The target was a STAS domain-containing protein from a Leptospiraceae bacterium: MAINNLKVDEFEVETTLNKSVLELKFRGSIHAANPEEFMQPFFDDIINEALSRKLSLKCDFVELEYMNSASIPPLIHLLRQLAENEINGDFIYDSSRKVQTASFRALDVIARKSDYTNVKGV

The starting design was a 76-residue helical minibinder: DEEEEEREEAPALIQAMVSFLAANFPPRADEFYRIGEKYMRKLRSSPPEDYEELLKEMRADLNELEAKYEKERAAQ

Predicted structure:
């Protein structure tokens, strides 16, 4: 199955395959009431592609302007999918932004339960 | 195993969503922390089979306040 970008309103995720690393760049803003409706099928496709091709994942949130709290559960689920499937995955956030630092610190607690997942401030 | 994972994951989800909201709406942080405490207490007194419904209720409470405060902030 081909790996596609995601674009919903002003929110987008650009996918790029760099050797064995599948890079996801998150941009724009997530304001949808039920973002799992588009995030979850997309992440399922990403996980399947990573398993099929033995890829690792790099999720870059540095350019994401805004996300609502409804976006948190799909991100937690992605971290869980990475750990369960033994796929190496990095979440990258902008540590100079207070909101991202606080948000991704909470996600880091979940990520640290597995050797496969990391959350890094840049 | 599944039951133990649910016991660990539900509190972590509550903490993540509440921390996110408190950071995004600092003047309102106490209201989000109170919702977090309410649902942490409910989880402790409930069997794991009720967790899905409790988390659904929690997310609805959080979304309602978030939408309200986003609207207030945009109006200022």
């Amino acid at each position: 199955m081909a790996i596609n970008n995601l674009k919903v309103d002003e929110f987008e995720v650009e996918t790029t395959l760099n050797k064995s690393v599948l890079e996801l760049k998150f941009r724009g803003s997530i304001h949808a009431a039920n973002p799992e409706e588009f995030m979850q099928p997309f992440f399922d496709d990403i996980i399947n592609e990573a398993l099929s091709r033995k890829l690792s994942l790099k999720c870059d949130f540095v350019e994401l302007e805004y996300m609502n709290s409804a976006s948190i559960p799909p991100l937690i689920h992605l971290l869980r999918q990475l750990a369960e499937n033994e796929i190496n995955g990095d979440f990258i956030y902008d540590s100079s932004r207070k909101v991202q630092t606080a948000s991704f610190r909470a996600l880091d607690v979940i990520a640290r339960k597995s050797d496969y997942t990391n959350v890094k401030g840049v | 195993d599944e039951e133990e994972e649910e016991r660990e994951e539900a509190p972590a989800l509550i903490q993540a969503m509440v921390s996110f909201l408190a950071a995004n709406f600092p003047p309102r942080a106490d209201e989000f922390y109170r919702i977090g405490e309410k649902y942490m207490r409910k989880l402790r007194s409930s069997p794991p089979e009720d967790y899905e419904e409790l988390l659904k209720e929690m997310r609805a409470d959080l979304n309602e306040l978030e939408a309200k405060y986003e609207k207030e902030r945009a109006a200022q």

The site on the target combined helical residues, among them Ser69, Ile72, Pro73, Ile76, Arg80, Ser103, Ile110 and Lys113, with a loop carrying Tyr66, Met67 and Asn68. The binder laid its first helix across this surface through Glu9, Ala12, Leu13, Met17, Phe20 and Leu21, while Glu66 and Glu70 on its third helix supplied hydrogen bonds. All structures and binding effects here were computed by a prediction model, and none was measured.

The first round introduced p.Ala12Trp, and what followed was much looser predicted binding. The binder's Ala12 had rested against the target's Ile110, and with tryptophan there the model could not place the binder reliably. The large ring probably had too little room.

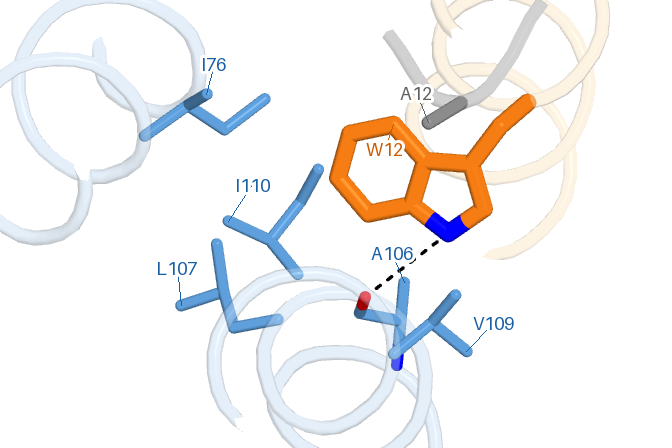
Close-up of p.Ala12Trp near target Ile76, Ala106 and Ile110, with the old side chain in gray, the new one in orange and target residues in blue. Only one of the repeated predictions is pictured each time, with dashes for its possible hydrogen bonds; a bond that most other predictions lack is treated as absent in the text.

In round two, p.Glu70Gln left predicted affinity about level, and it was not kept. Glutamine made the same hydrogen bond to the target's Tyr66 as glutamate had, suggesting that this contact needed no charge. Elsewhere, binder Arg59 gained a salt bridge to target Glu36, while binder Glu9 came close to the like-charged target Glu84.

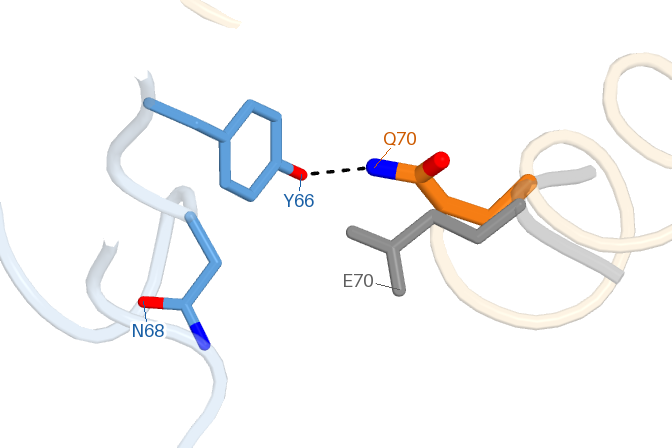
Position 70 in p.Glu70Gln, beside target Tyr66 and Asn68.

The computed verdict on p.Pro11Ile in round three was improved binding, making it the best design so far. Neither residue had lasting contact with the target, although the binder's Glu9 traded its salt bridge to target Arg80 for a backbone hydrogen bond. Proline lacks the backbone NH that helices use for hydrogen bonding, so replacing it may have steadied the first helix.

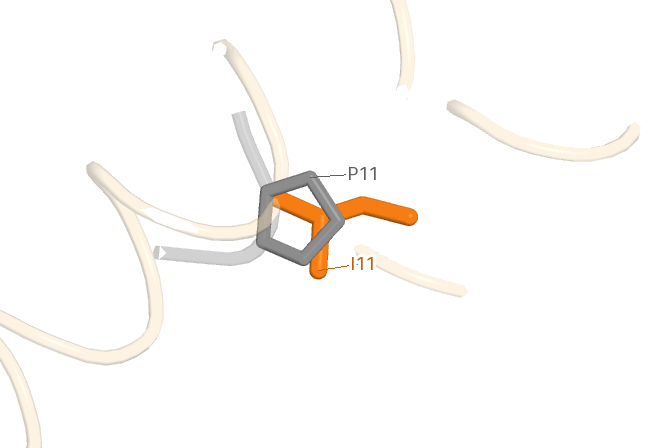
The p.Pro11Ile change, with no target residue close enough to draw.

According to the model, round four's p.Ala16Leu sharply decreased binding, and it was dropped. Alanine had only grazed the target's Ile72, Ile76 and Ala106, whereas leucine pressed against them. That looked like a good hydrophobic match, but binder Glu9 lost hold of target Arg80, and binder Leu13 left target Pro73. The extra bulk may have levered the helix out of its seat.

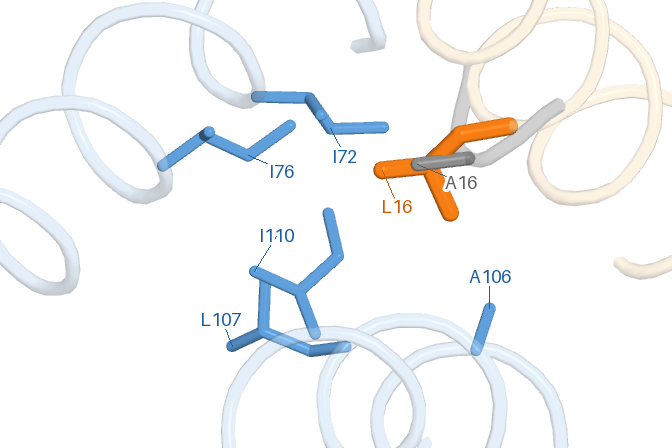
The p.Ala16Leu change among target Ile72, Ile76 and Ala106.

Scoring p.Ala23Lys in round five suggested far poorer binding, so alanine stayed. It had sat against the target's Ala102, and the lysine variant gave no dependable bound structure. A long, charged side chain was plausibly a poor fit for this close, nonpolar contact.

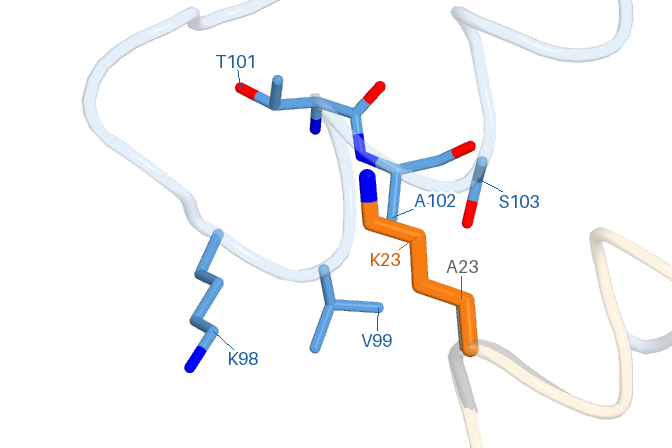
The p.Ala23Lys variant laid onto the earlier design's pose, near target Lys98, Val99 and Ala102.

In round six, p.Ala12Asp was predicted to outperform the best design so far, and it was carried forward. Alanine had by then been only brushing the target's Arg80, Ile110 and Lys113. Aspartate settled against Ile110 and formed a salt bridge with Lys113. Taken with the tryptophan result, this suggested that position 12 suited a compact side chain able to pair with the nearby positive charge.

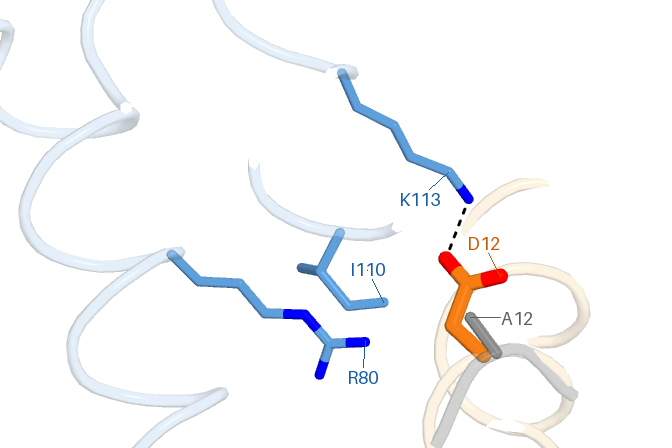
The p.Ala12Asp change beside target Arg80, Ile110 and Lys113.

With p.Glu9Gln in round seven, predicted binding held steady, and the change was set aside. Glutamine leaned on the target's Arg80 as glutamate had, and added a backbone hydrogen bond. Glutamate was no longer forming a salt bridge there, which may be why its charge was dispensable.

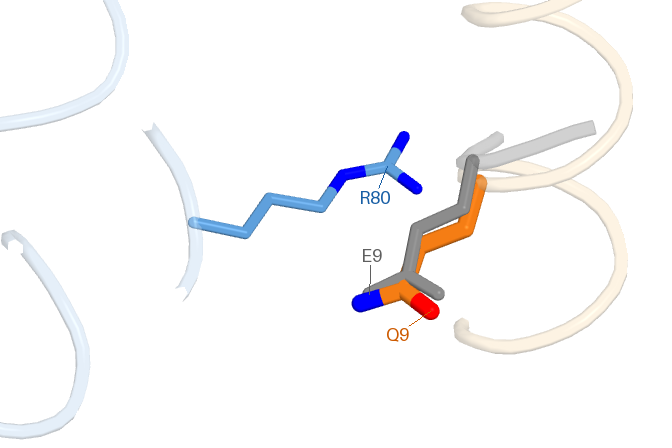
Position 9 in p.Glu9Gln, next to target Arg80.

Round eight's variant, p.Ala16Glu, brought a large loss of predicted affinity and was discarded. Alanine had sat lightly over the target's Ile72, Ile76 and Ala106, and with glutamate the binding position became uncertain. Burying a charge there would be costly, but since leucine had also fared badly, size was the likelier common problem.

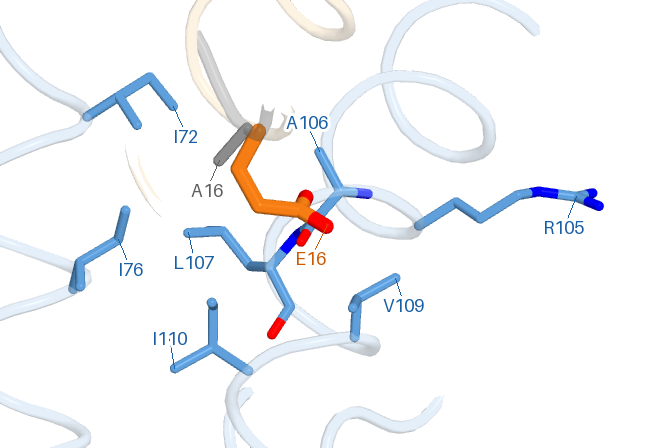
The p.Ala16Glu variant laid onto the earlier design's pose, near target Ile72, Ile76 and Ala106.

For p.Leu13Asp in round nine, the computed verdict was greatly reduced binding, so leucine remained. Aspartate gained a salt bridge to the target's Arg80 but gave up leucine's contact with target Pro73, and the binder's Arg59 lost touch with that proline too. An ion pair apparently could not make up for the lost nonpolar packing.

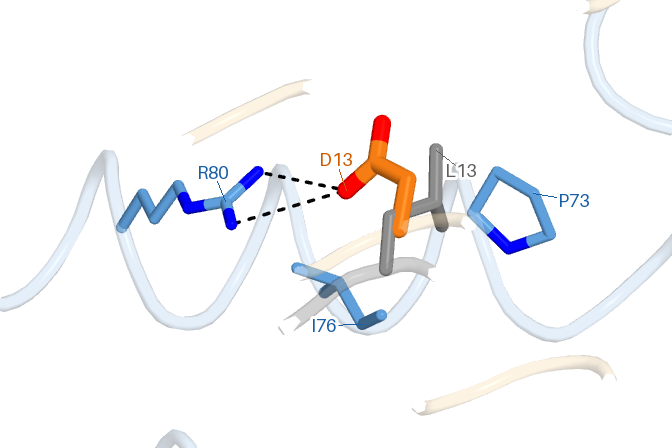
The p.Leu13Asp change beside target Pro73, Ile76 and Arg80.

In round ten, the model indicated that p.Glu70Asp left binding essentially unaffected, and it was not adopted. Glutamate had lain against the target's Tyr66 and hydrogen-bonded to it, while the shorter aspartate scarcely reached it. That contact therefore seemed to contribute little by itself.

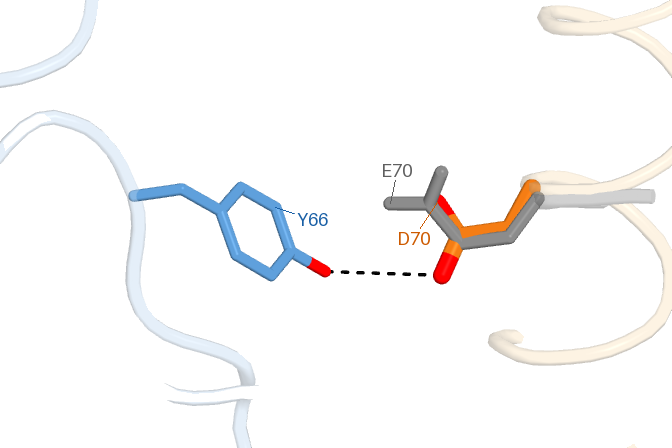
Position 70 in p.Glu70Asp, near target Tyr66.

Round eleven paired p.Glu8Thr with p.Phe20Ile, and scoring suggested far poorer binding, so neither was kept. Threonine lost the salt bridge that binder Glu8 had made with target Lys113. Isoleucine retained phenylalanine's contacts with the target's Met67, Ile72 and Ser103 and reached Leu107, but let go of Asn68 and Ser69. The binder's Asn24 also lost its hydrogen bond to Ser103. Because the changes came together, neither could be blamed individually.

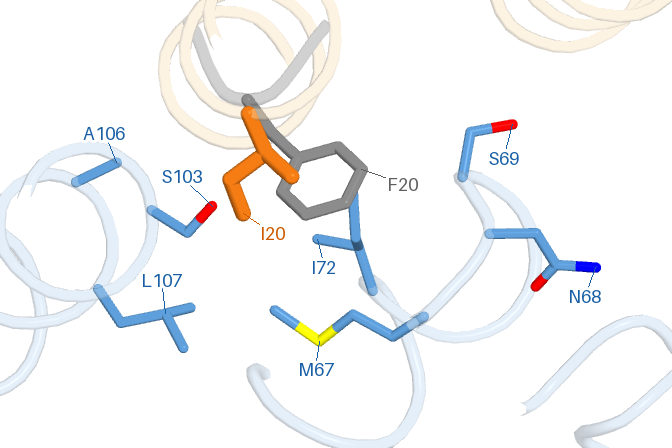
The p.Phe20Ile change among target Met67, Asn68, Ser69, Ile72, Ser103 and Leu107.

Round twelve's p.Phe20Thr was predicted to do better than the best design so far, and it took that place. Threonine gave up the ring's contacts with target Met67 and Asn68, stayed against Ser69 and Ile72, and hydrogen-bonded to Ser103. Its neighbours shifted too: binder Leu13 reached target Ile76, binder Ala23 moved from target Ala102 to Val99, and binder Asn24 switched its hydrogen bond from target Ser103 to Tyr66. A small side chain with a hydroxyl may have let the helix settle more comfortably on this partly polar patch.

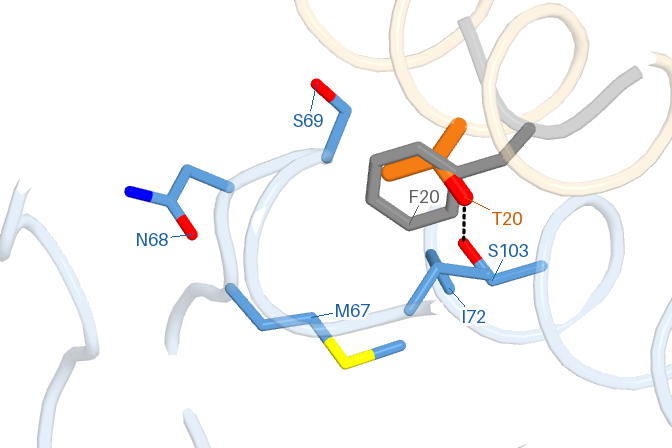
The p.Phe20Thr change with target Met67, Asn68, Ser69, Ile72 and Ser103.

When round thirteen introduced p.Asp50Glu and p.Leu62Phe together, predicted binding tightened, and both were carried forward. Both positions lay in the binder's third helix, and neither touched the target consistently before or after. The contacts did not explain the gain, and neither change could be credited alone.

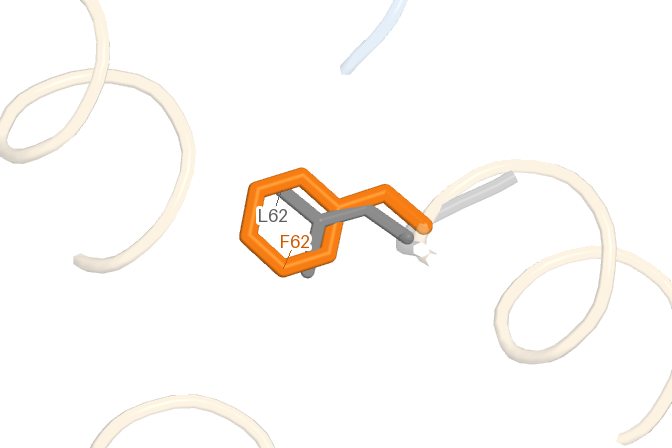
The p.Leu62Phe change, with no target residue near enough to draw.

Round fourteen combined p.Glu9Gln with p.Thr20Phe, for a loss of predicted affinity, and the pair was dropped. Glutamine kept glutamate's contacts with target Arg80. Phenylalanine regained the target's Met67 and Asn68 but could not make threonine's hydrogen bond to Ser103, and the binder's Leu13, Ala23 and Asn24 reverted to their earlier arrangement.

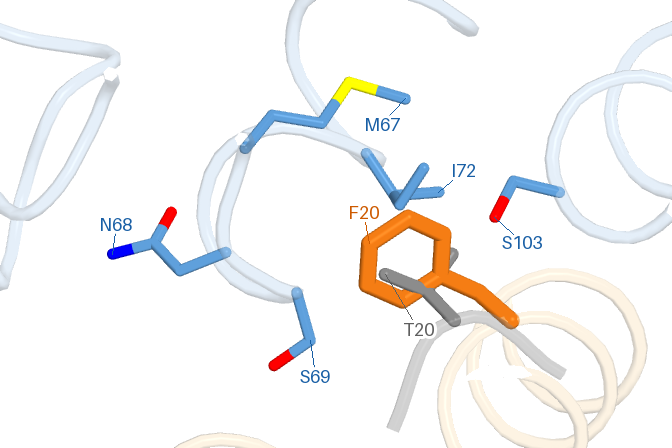
The p.Thr20Phe change from the paired variant, with target Met67, Asn68, Ser69, Ile72 and Ser103.

The computed verdict on p.Thr20Phe alone, in round fifteen, was reduced binding, so threonine stayed. Again binder Leu13 left target Ile76, binder Ala23 left target Val99, and binder Asn24 traded target Tyr66 for Ser103. Phenylalanine was thus enough to account for the previous round's decline, even though it touched more of the target than threonine did.

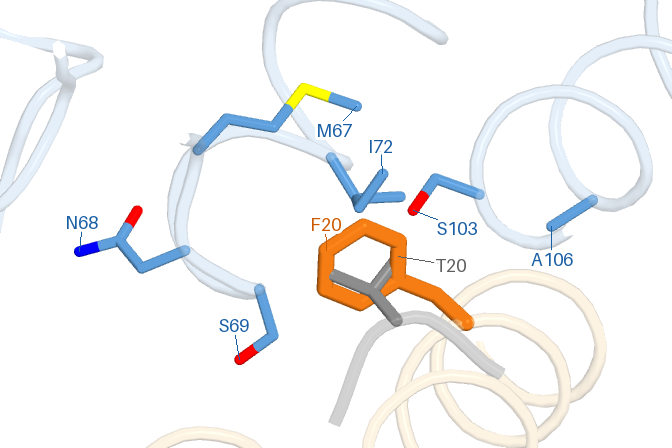
The single p.Thr20Phe change near target Met67, Ser69, Ile72, Ser103 and Ala106.

According to the model, p.Phe25Gly in round sixteen greatly decreased binding, and it was rejected. The binder's Phe25, in a loop after the first helix, had only skimmed the target's Tyr66, and glycine made no lasting contact. Yet binder Glu66 also lost its packing against target Ser69, and binder Glu70 its hydrogen bond to Tyr66. The ring may have been bracing the binder's own structure and so holding the third helix in position.

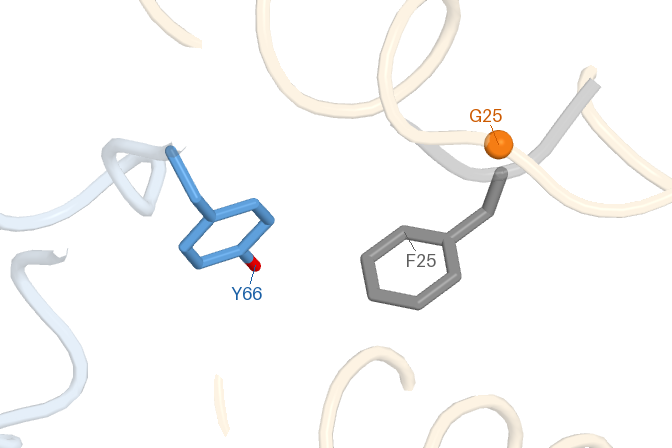
The p.Phe25Gly change near target Tyr66.

Round seventeen returned to p.Glu9Gln, where scoring suggested roughly unchanged binding, and glutamate was retained. Glutamine still rested on the target's Arg80, this time without the backbone hydrogen bond. That bond had come and gone with little effect, so it was probably minor.

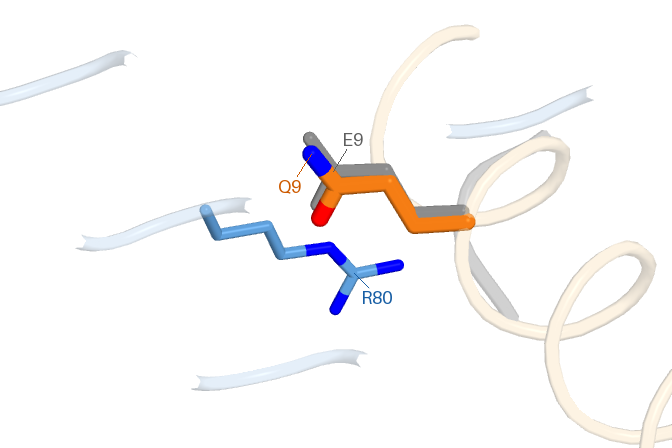
The p.Glu9Gln change against target Arg80.

The best design overall carried p.Pro11Ile, p.Ala12Asp, p.Phe20Thr, p.Asp50Glu and p.Leu62Phe. It had a confidently modelled interface and was predicted to bind far better than the start.

Its sequence was: DEEEEEREEAIDLIQAMVSTLAANFPPRADEFYRIGEKYMRKLRSSPPEEYEELLKEMRADFNELEAKYEKERAAQ

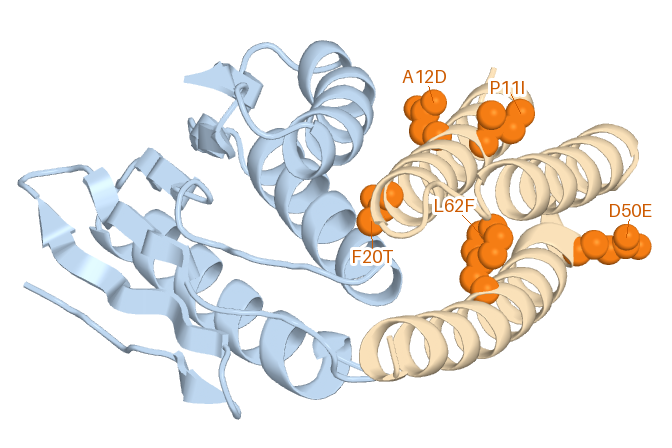
The final complex, with the target in pale blue, the binder in pale orange and side chains that differ from the start as orange spheres.

For this target, the predictions favored a closely seated helix with a nonpolar middle: binder Leu13 and Met17 over the target's Ile72, Pro73 and Ile76, with small alanines at 16 and 23. Toward one end, they favored a short acid at binder position 12 to meet target Lys113, which binder Glu8 also engaged. Toward the other, they preferred threonine at 20, hydrogen-bonded to target Ser103, with binder Asn24 reaching target Tyr66 and Met67. The binder's Glu66 and Leu21 sat against target Ser69, though like Met17 they were never varied. Positions 9 and 70 tolerated the similar polar residues tried, and isoleucine was preferred to proline at 11.

The changes to avoid, by the same predictions, were a bulky ring at 12, longer side chains at 16, lysine at 23, aspartate in place of Leu13, a return to phenylalanine at 20, and glycine in place of Phe25.